Nanobody variants against an Azospirillum SirA family protein

The starting design is a 117-residue nanobody (VHH) that sits against the helices and an adjoining loop of a SirA family protein from Azospirillum. All structures and effects described here come from computational prediction, and none has been confirmed by experiment.

Target sequence: MSDHPLDTKGLQCPLPVLRARKAMKAIAVGDTLTVEATDPGSRKDFPAFCDATGNRLLSVEEVGGVLRFVIERLV

Starting nanobody: QVQLQESGGGLVQPGGSLRLSCAASGSISSIFVMGWYRQAPGKQRELVAAINTTGNTFYADSVKGRFTISRDNAKNTVYLQMNSLKPEDTAVYYCTAHDLAHDYDYWGQGTQVTVSS

Residues are numbered sequentially along each chain rather than by an antibody scheme, and all mutations are in the binder. Its CDR2 residues N52, T54 and N56 hydrogen-bond to target D45, while V33, L47, A50 and F58 surround target P14. In CDR1, F32 touches target V17, D45 and A48. CDR3 lies over target R21, which forms salt bridges with binder D103 and D105. Each variant is built on, and compared with, the best design so far, called the incumbent.

Variant 1. A101P, in CDR3, is predicted to bind far better than the start. The alanine only grazes target A52 and T53, whereas the proline rests against target T53. That contact change is modest, so some of the gain may come from proline restricting the loop's backbone. This variant becomes the incumbent.

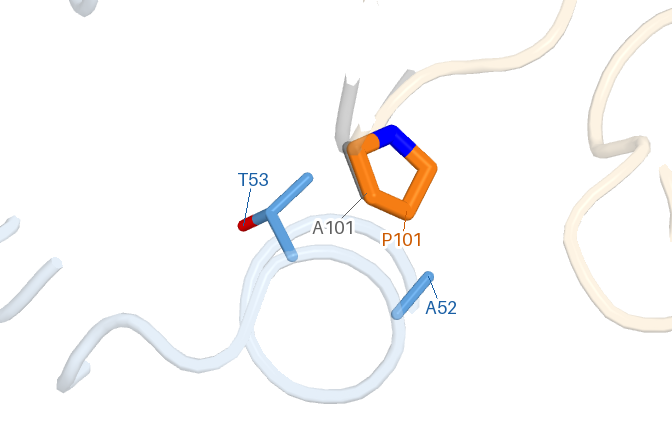
A101P beside target A52 and T53, with the old side chain in gray, the new one in orange and target residues in blue. Throughout, dashed lines are the polar contacts of just the one model drawn; the discussion ignores those that don't recur across predictions.

Variant 2. N56S/F58Y, both in CDR2, comes out far behind in the prediction. The shorter serine keeps a hydrogen bond to target D45 but loses the asparagine's bond to target D39 and its contact with G41. The tyrosine stays against target Q12 and C13 and adds P14. Lost reach at position 56 is a plausible cause, although the two effects cannot be separated.

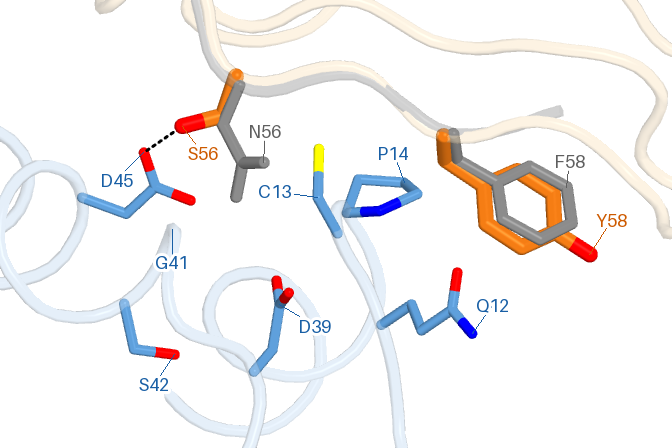
N56S/F58Y with target Q12, C13, P14, D39, G41 and D45.

Variant 3. With T54V/F58Y, predicted binding is far worse. Valine resembles threonine in shape but has no hydroxyl, so CDR2 position 54 loses its hydrogen bond to target D45, along with its contact with K44. Binder N56 also lets go of target D39 and G41. Y58 again adds target P14, evidently without compensating.

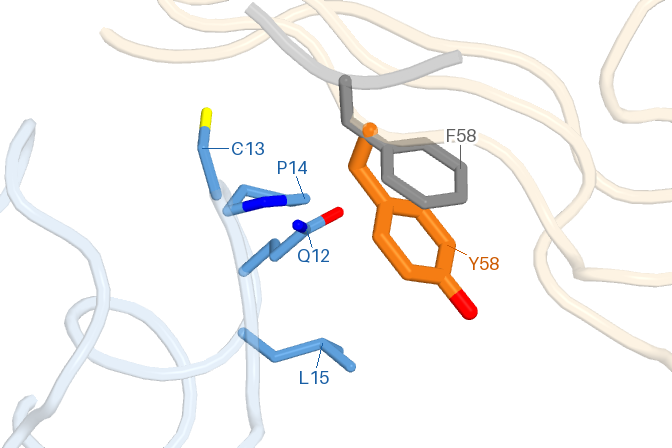
F58Y with target Q12, C13, P14 and L15.

Variant 4. T54V/N56S is predicted to bind far worse. Both original residues hydrogen-bond to target D45, and the variant cannot be placed reliably on the target. Changing them together probably removes too much of the polar network around that carboxylate.

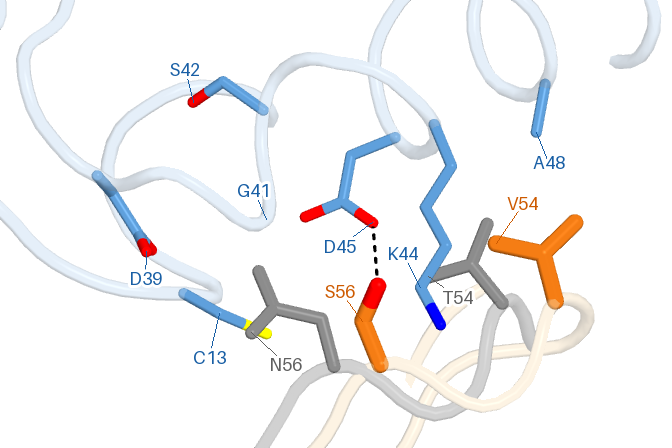
T54V/N56S with target D39, G41, K44 and D45.

Variant 5. The CDR2 pair N52S/N56S falls behind in the prediction. Both serines still hydrogen-bond to target D45, and binder F58 gains a backbone hydrogen bond with target C13. S56 again misses target D39 and G41, however, suggesting that reaching D45 alone does not replace what the asparagines provide.

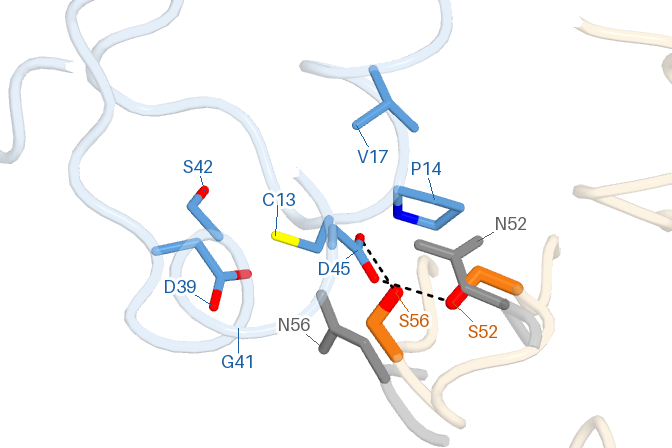
N52S/N56S with target C13, P14, D39, G41 and D45.

Variant 6. T54V alone is predicted to bind far worse. The valine still touches target K44, but the hydrogen bond to D45 disappears, as does the bond from binder N56 to target D39. In this pose, the threonine hydroxyl appears to support the wider CDR2 network. Its loss could by itself account for variants 3 and 4.

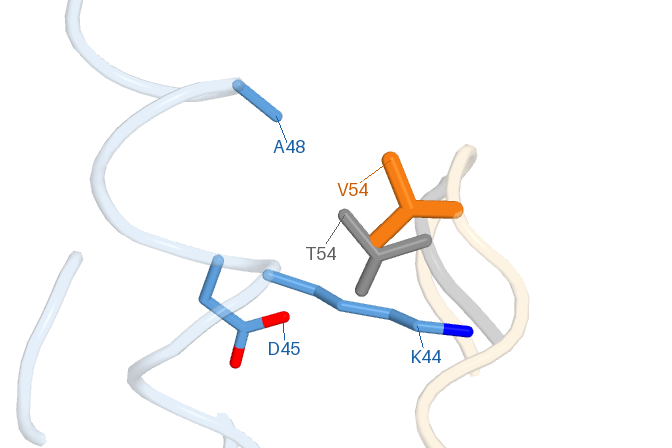
T54V with target K44, D45 and A48.

Variant 7. V33L/L100Y comes out ahead in the prediction. In CDR1, the longer leucine keeps target P14 and reaches the hydrophobic L18. In CDR3, the tyrosine retains target R21 and exchanges F49 for M24, T53 and V75, hydrogen-bonding to N55 and the V75 backbone. The pose shifts: binder F32 leaves target A48 for L18, R21 and T53, and binder T54 gives up its bond to target D45 and lies against A48. Both mutations are carried forward in the new incumbent.

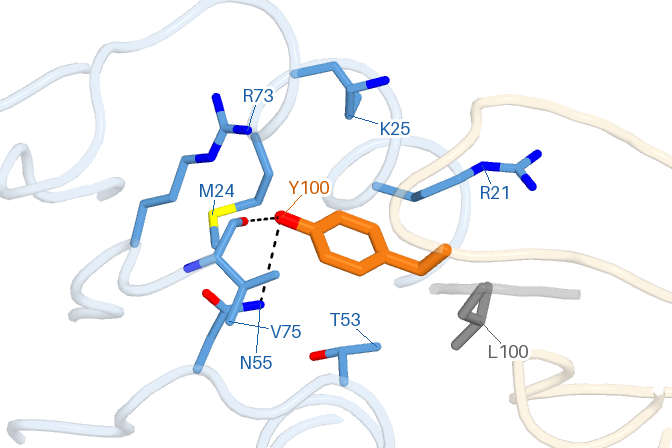
L100Y with target R21, M24, T53, N55 and V75.

Variant 8. For T54V/Y100L, the prediction is of far worse binding. No dependable pose emerges. Binder T54 no longer bonds to target D45 in the incumbent, so the likelier cause is the loss of the tyrosine's broad contact and hydrogen bonds, though this pair does not isolate it.

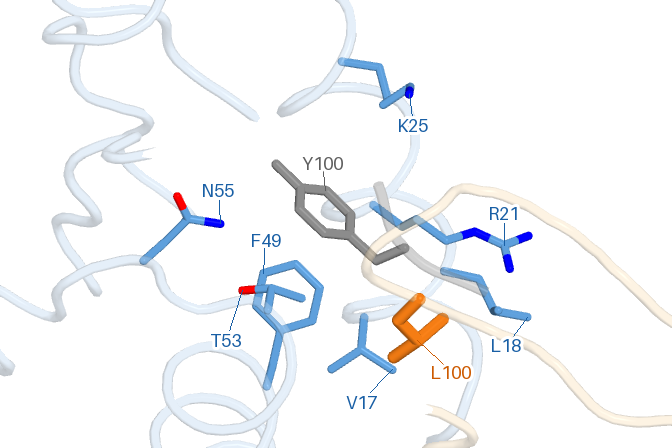
Y100L with target L18, R21, F49, T53 and N55.

Variant 9. Y100F lands far behind in the prediction. Phenylalanine preserves the ring and removes only the hydroxyl, yet the complex becomes uncertain. This suggests that hydrogen bonding near target N55 and V75 anchors the tyrosine, and that aromatic bulk alone is insufficient.

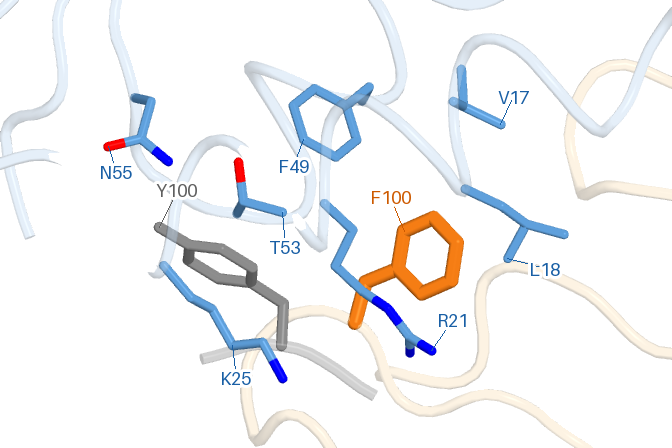
Y100F with target L18, R21, F49, T53 and N55.

Variant 10. F58Y/Y100L is predicted to bind far worse. It adds a hydroxyl to the ring lying against target C13, P14 and D45, and again removes the CDR3 tyrosine. With no reliable placement and a suspect change at position 100, little can be concluded about Y58.

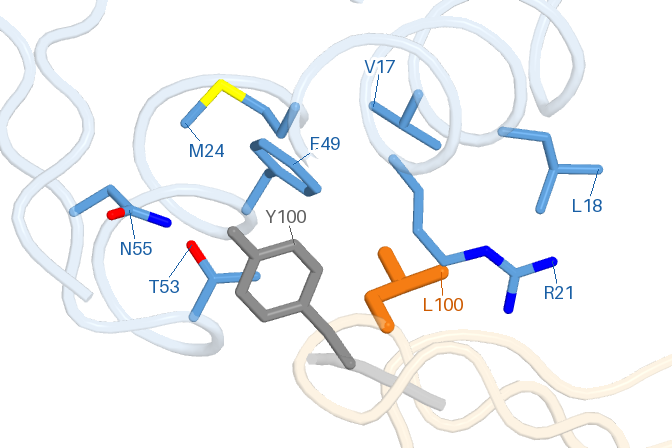
Y100L with target R21, M24, F49, T53 and N55.

Variant 11. N56L/Y104V is predicted to bind better. Since the pose shift, binder N56 has only touched target K44, without its former hydrogen bonds. Leucine contacts both K44 and D45, plausibly along their aliphatic portions. In CDR3, V104 merely brushes target R21, where the tyrosine had a backbone hydrogen bond, and binder Y100 now lies against target N55. Neither mutation can be credited separately, and both pass into the new incumbent.

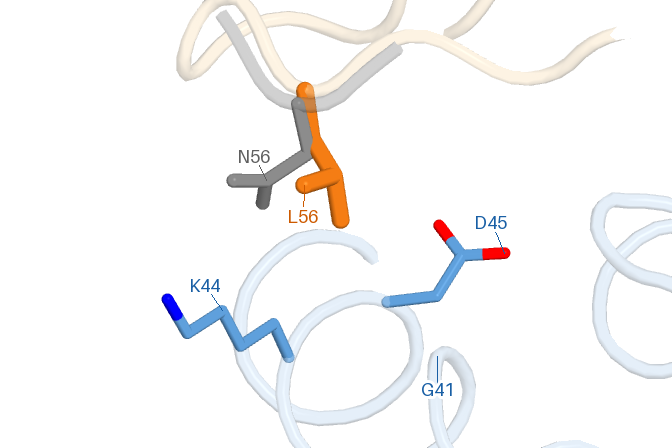
N56L with target G41, K44 and D45.

Variant 12. N52S/T54V trails far behind in the prediction. Binder N52 hydrogen-bonds to target D45, but serine makes no persistent contact, and binder L56 loses D45 as well. V54 touches target A48 just as threonine does. Serine could reach D45 in the earlier pose but seems too short in this one.

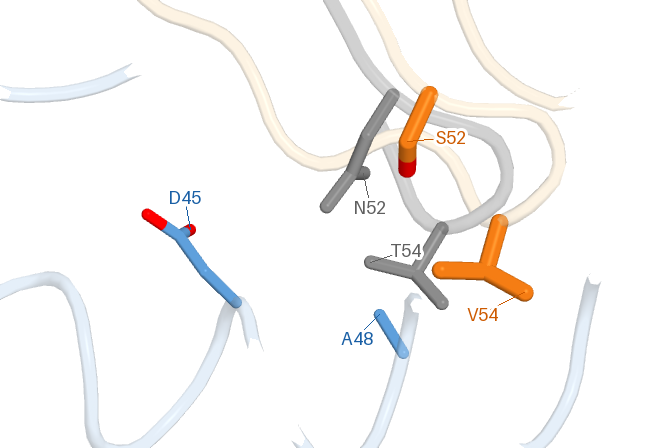
N52S/T54V with target D45 and A48.

Variant 13. F58Y/Y100L, now on the newer incumbent, is again predicted to bind far worse. The binder has no convincing position on the target. L56 and V104 apparently cannot make up for altering the ring beside target P14 and removing the tyrosine that reaches target V75.

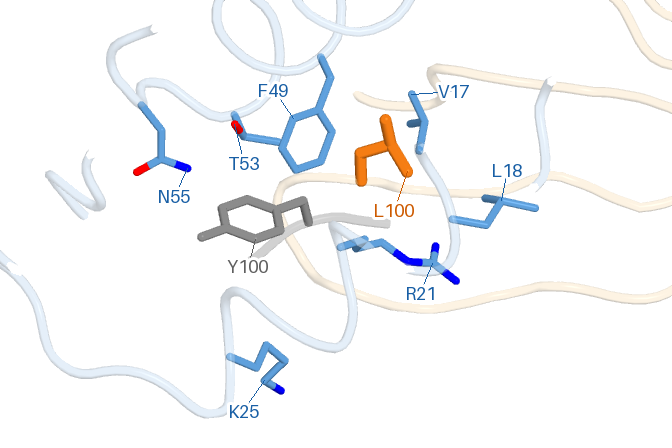
Y100L with target R21, K25, F49, T53 and N55.

Variant 14. L56F/H98M comes out far behind in the prediction. It places a bulkier ring at the position facing target K44 and D45, and replaces the CDR3 histidine beside target L18 with a flexible chain. The modelled complex is too uncertain to show which change is responsible.

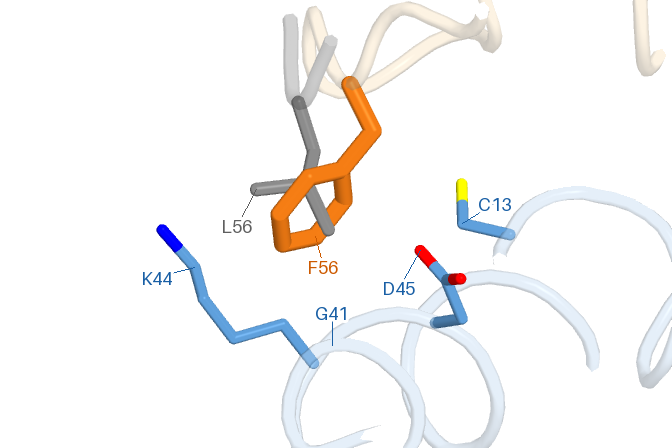
L56F with target C13, G41, K44 and D45.

Variant 15. T54V/V104A is predicted to bind about as well as the incumbent, which is retained. V54 keeps the contact with target A48, and A104, like valine, scarcely meets target R21. Binder L56 and Y100 lose contact with target D45 and N55, respectively, at no evident cost. The contrast with variant 6 suggests that the hydroxyl at position 54 matters only while it bonds to target D45, and points to N52S as the main liability in variant 12.

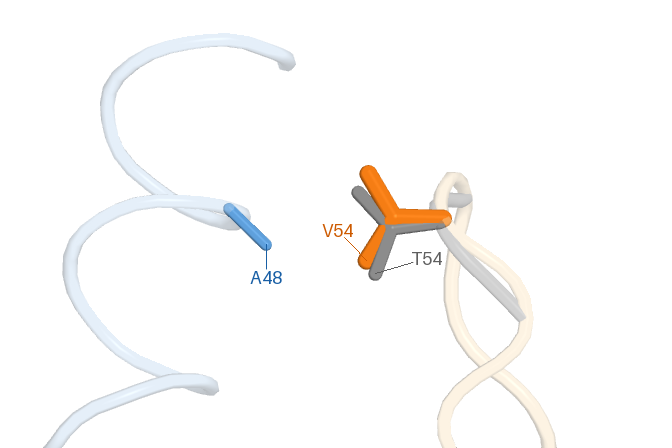
T54V beside target A48.

Variant 16. Y100L on its own is predicted to bind far worse. The tyrosine spans target R21, M24, K25, T53, N55 and V75, and without it no trustworthy pose remains. Leucine served in the starting design, but the shifted interface seems to depend on tyrosine's reach and hydroxyl. This mutation may suffice to explain variants 8, 10 and 13.

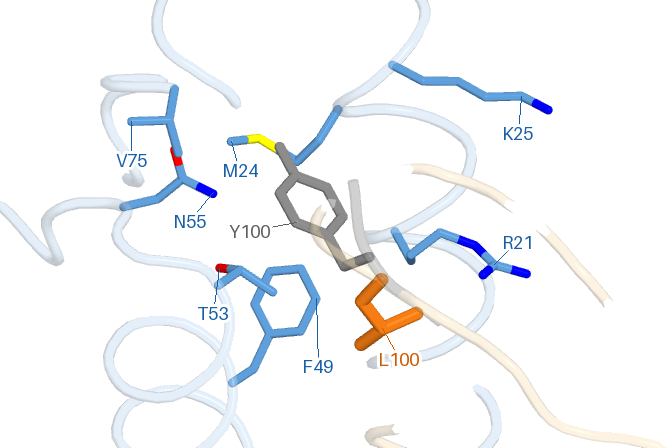
Y100L with target R21, M24, K25, T53, N55 and V75.

Variant 17. L33V comes out behind in the prediction. The shorter valine keeps target P14 but no longer reaches L18, and binder L56 loses target D45. A new contact between binder A50 and target P14 does not offset this. The reversion isolates a benefit of leucine, probably from bridging two nonpolar target residues.

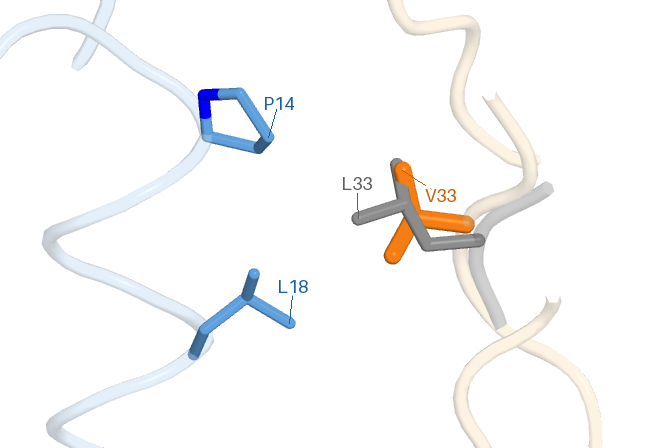
L33V with target P14 and L18.

Variant 18. Predicted binding is far worse for F32Y/D99G. Binder F32 lies among target L18, R21, F49 and T53, where an added hydroxyl may be hard to accommodate. Binder D99 hydrogen-bonds to target R21 through its backbone, which glycine retains but may make too flexible. Both explanations are tentative, since the variant finds no well-defined pose.

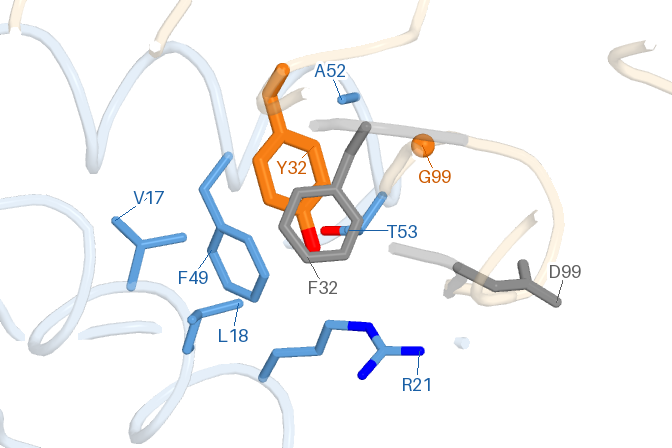
F32Y/D99G with target L18, R21, F49 and T53.

Variant 19. F32L/Y100N is predicted to bind far worse. Its placement is also unreliable. Both aromatic rings beside target R21 and T53 are removed, and asparagine, although polar, is probably too short to reach the target V75 backbone. The share due to F32L is unknown.

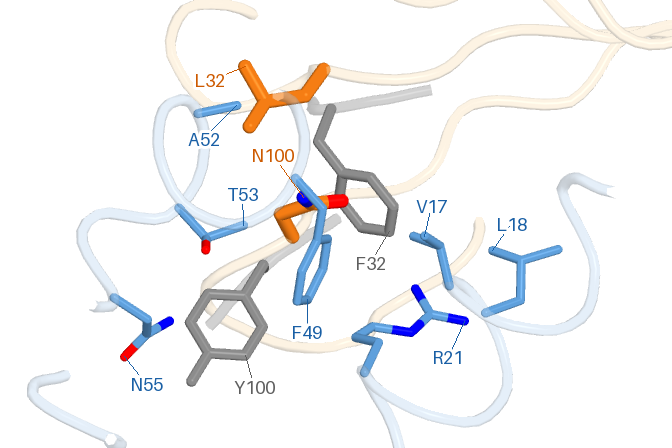
F32L/Y100N laid onto the incumbent's pose, with target L18, R21, F49, T53 and N55.

The best design overall is variant 11, which carries V33L/N56L/L100Y/A101P/Y104V. It is predicted to bind far better than the start, with moderate confidence in the modelled interface.

Final nanobody: QVQLQESGGGLVQPGGSLRLSCAASGSISSIFLMGWYRQAPGKQRELVAAINTTGLTFYADSVKGRFTISRDNAKNTVYLQMNSLKPEDTAVYYCTAHDYPHDVDYWGQGTQVTVSS

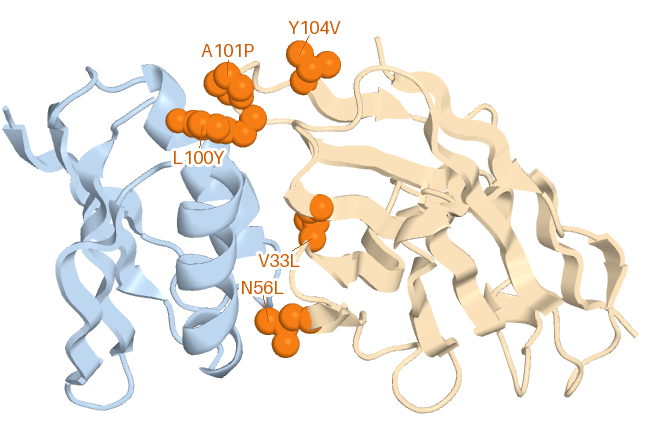
The whole final complex, with the target in pale blue, the binder in pale orange and side chains that differ from the start as orange spheres.

Against this target, the predictions most clearly favor tyrosine at binder position 100, lying across target R21, M24, K25 and T53 and hydrogen-bonding to the V75 backbone. They also favor proline at 101 and a hydrophobic side chain at 33 long enough to span target P14 and L18. Binder F32 covers the patch around target L18 and F49, F58 flanks target P14, and D103 and D105 pair with target R21, although none of these is tested alone.

Around target D45, the preferred chemistry depends on the pose. The starting pose favors hydrogen-bond donors at binder 52, 54 and 56. The final pose appears to need asparagine at 52, accommodates leucine at 56, and tolerates valine at 54 together with alanine at 104. The predictions argue against replacing Y100, even with phenylalanine, against shortening L33, and against removing a polar group while it still bonds to target D45.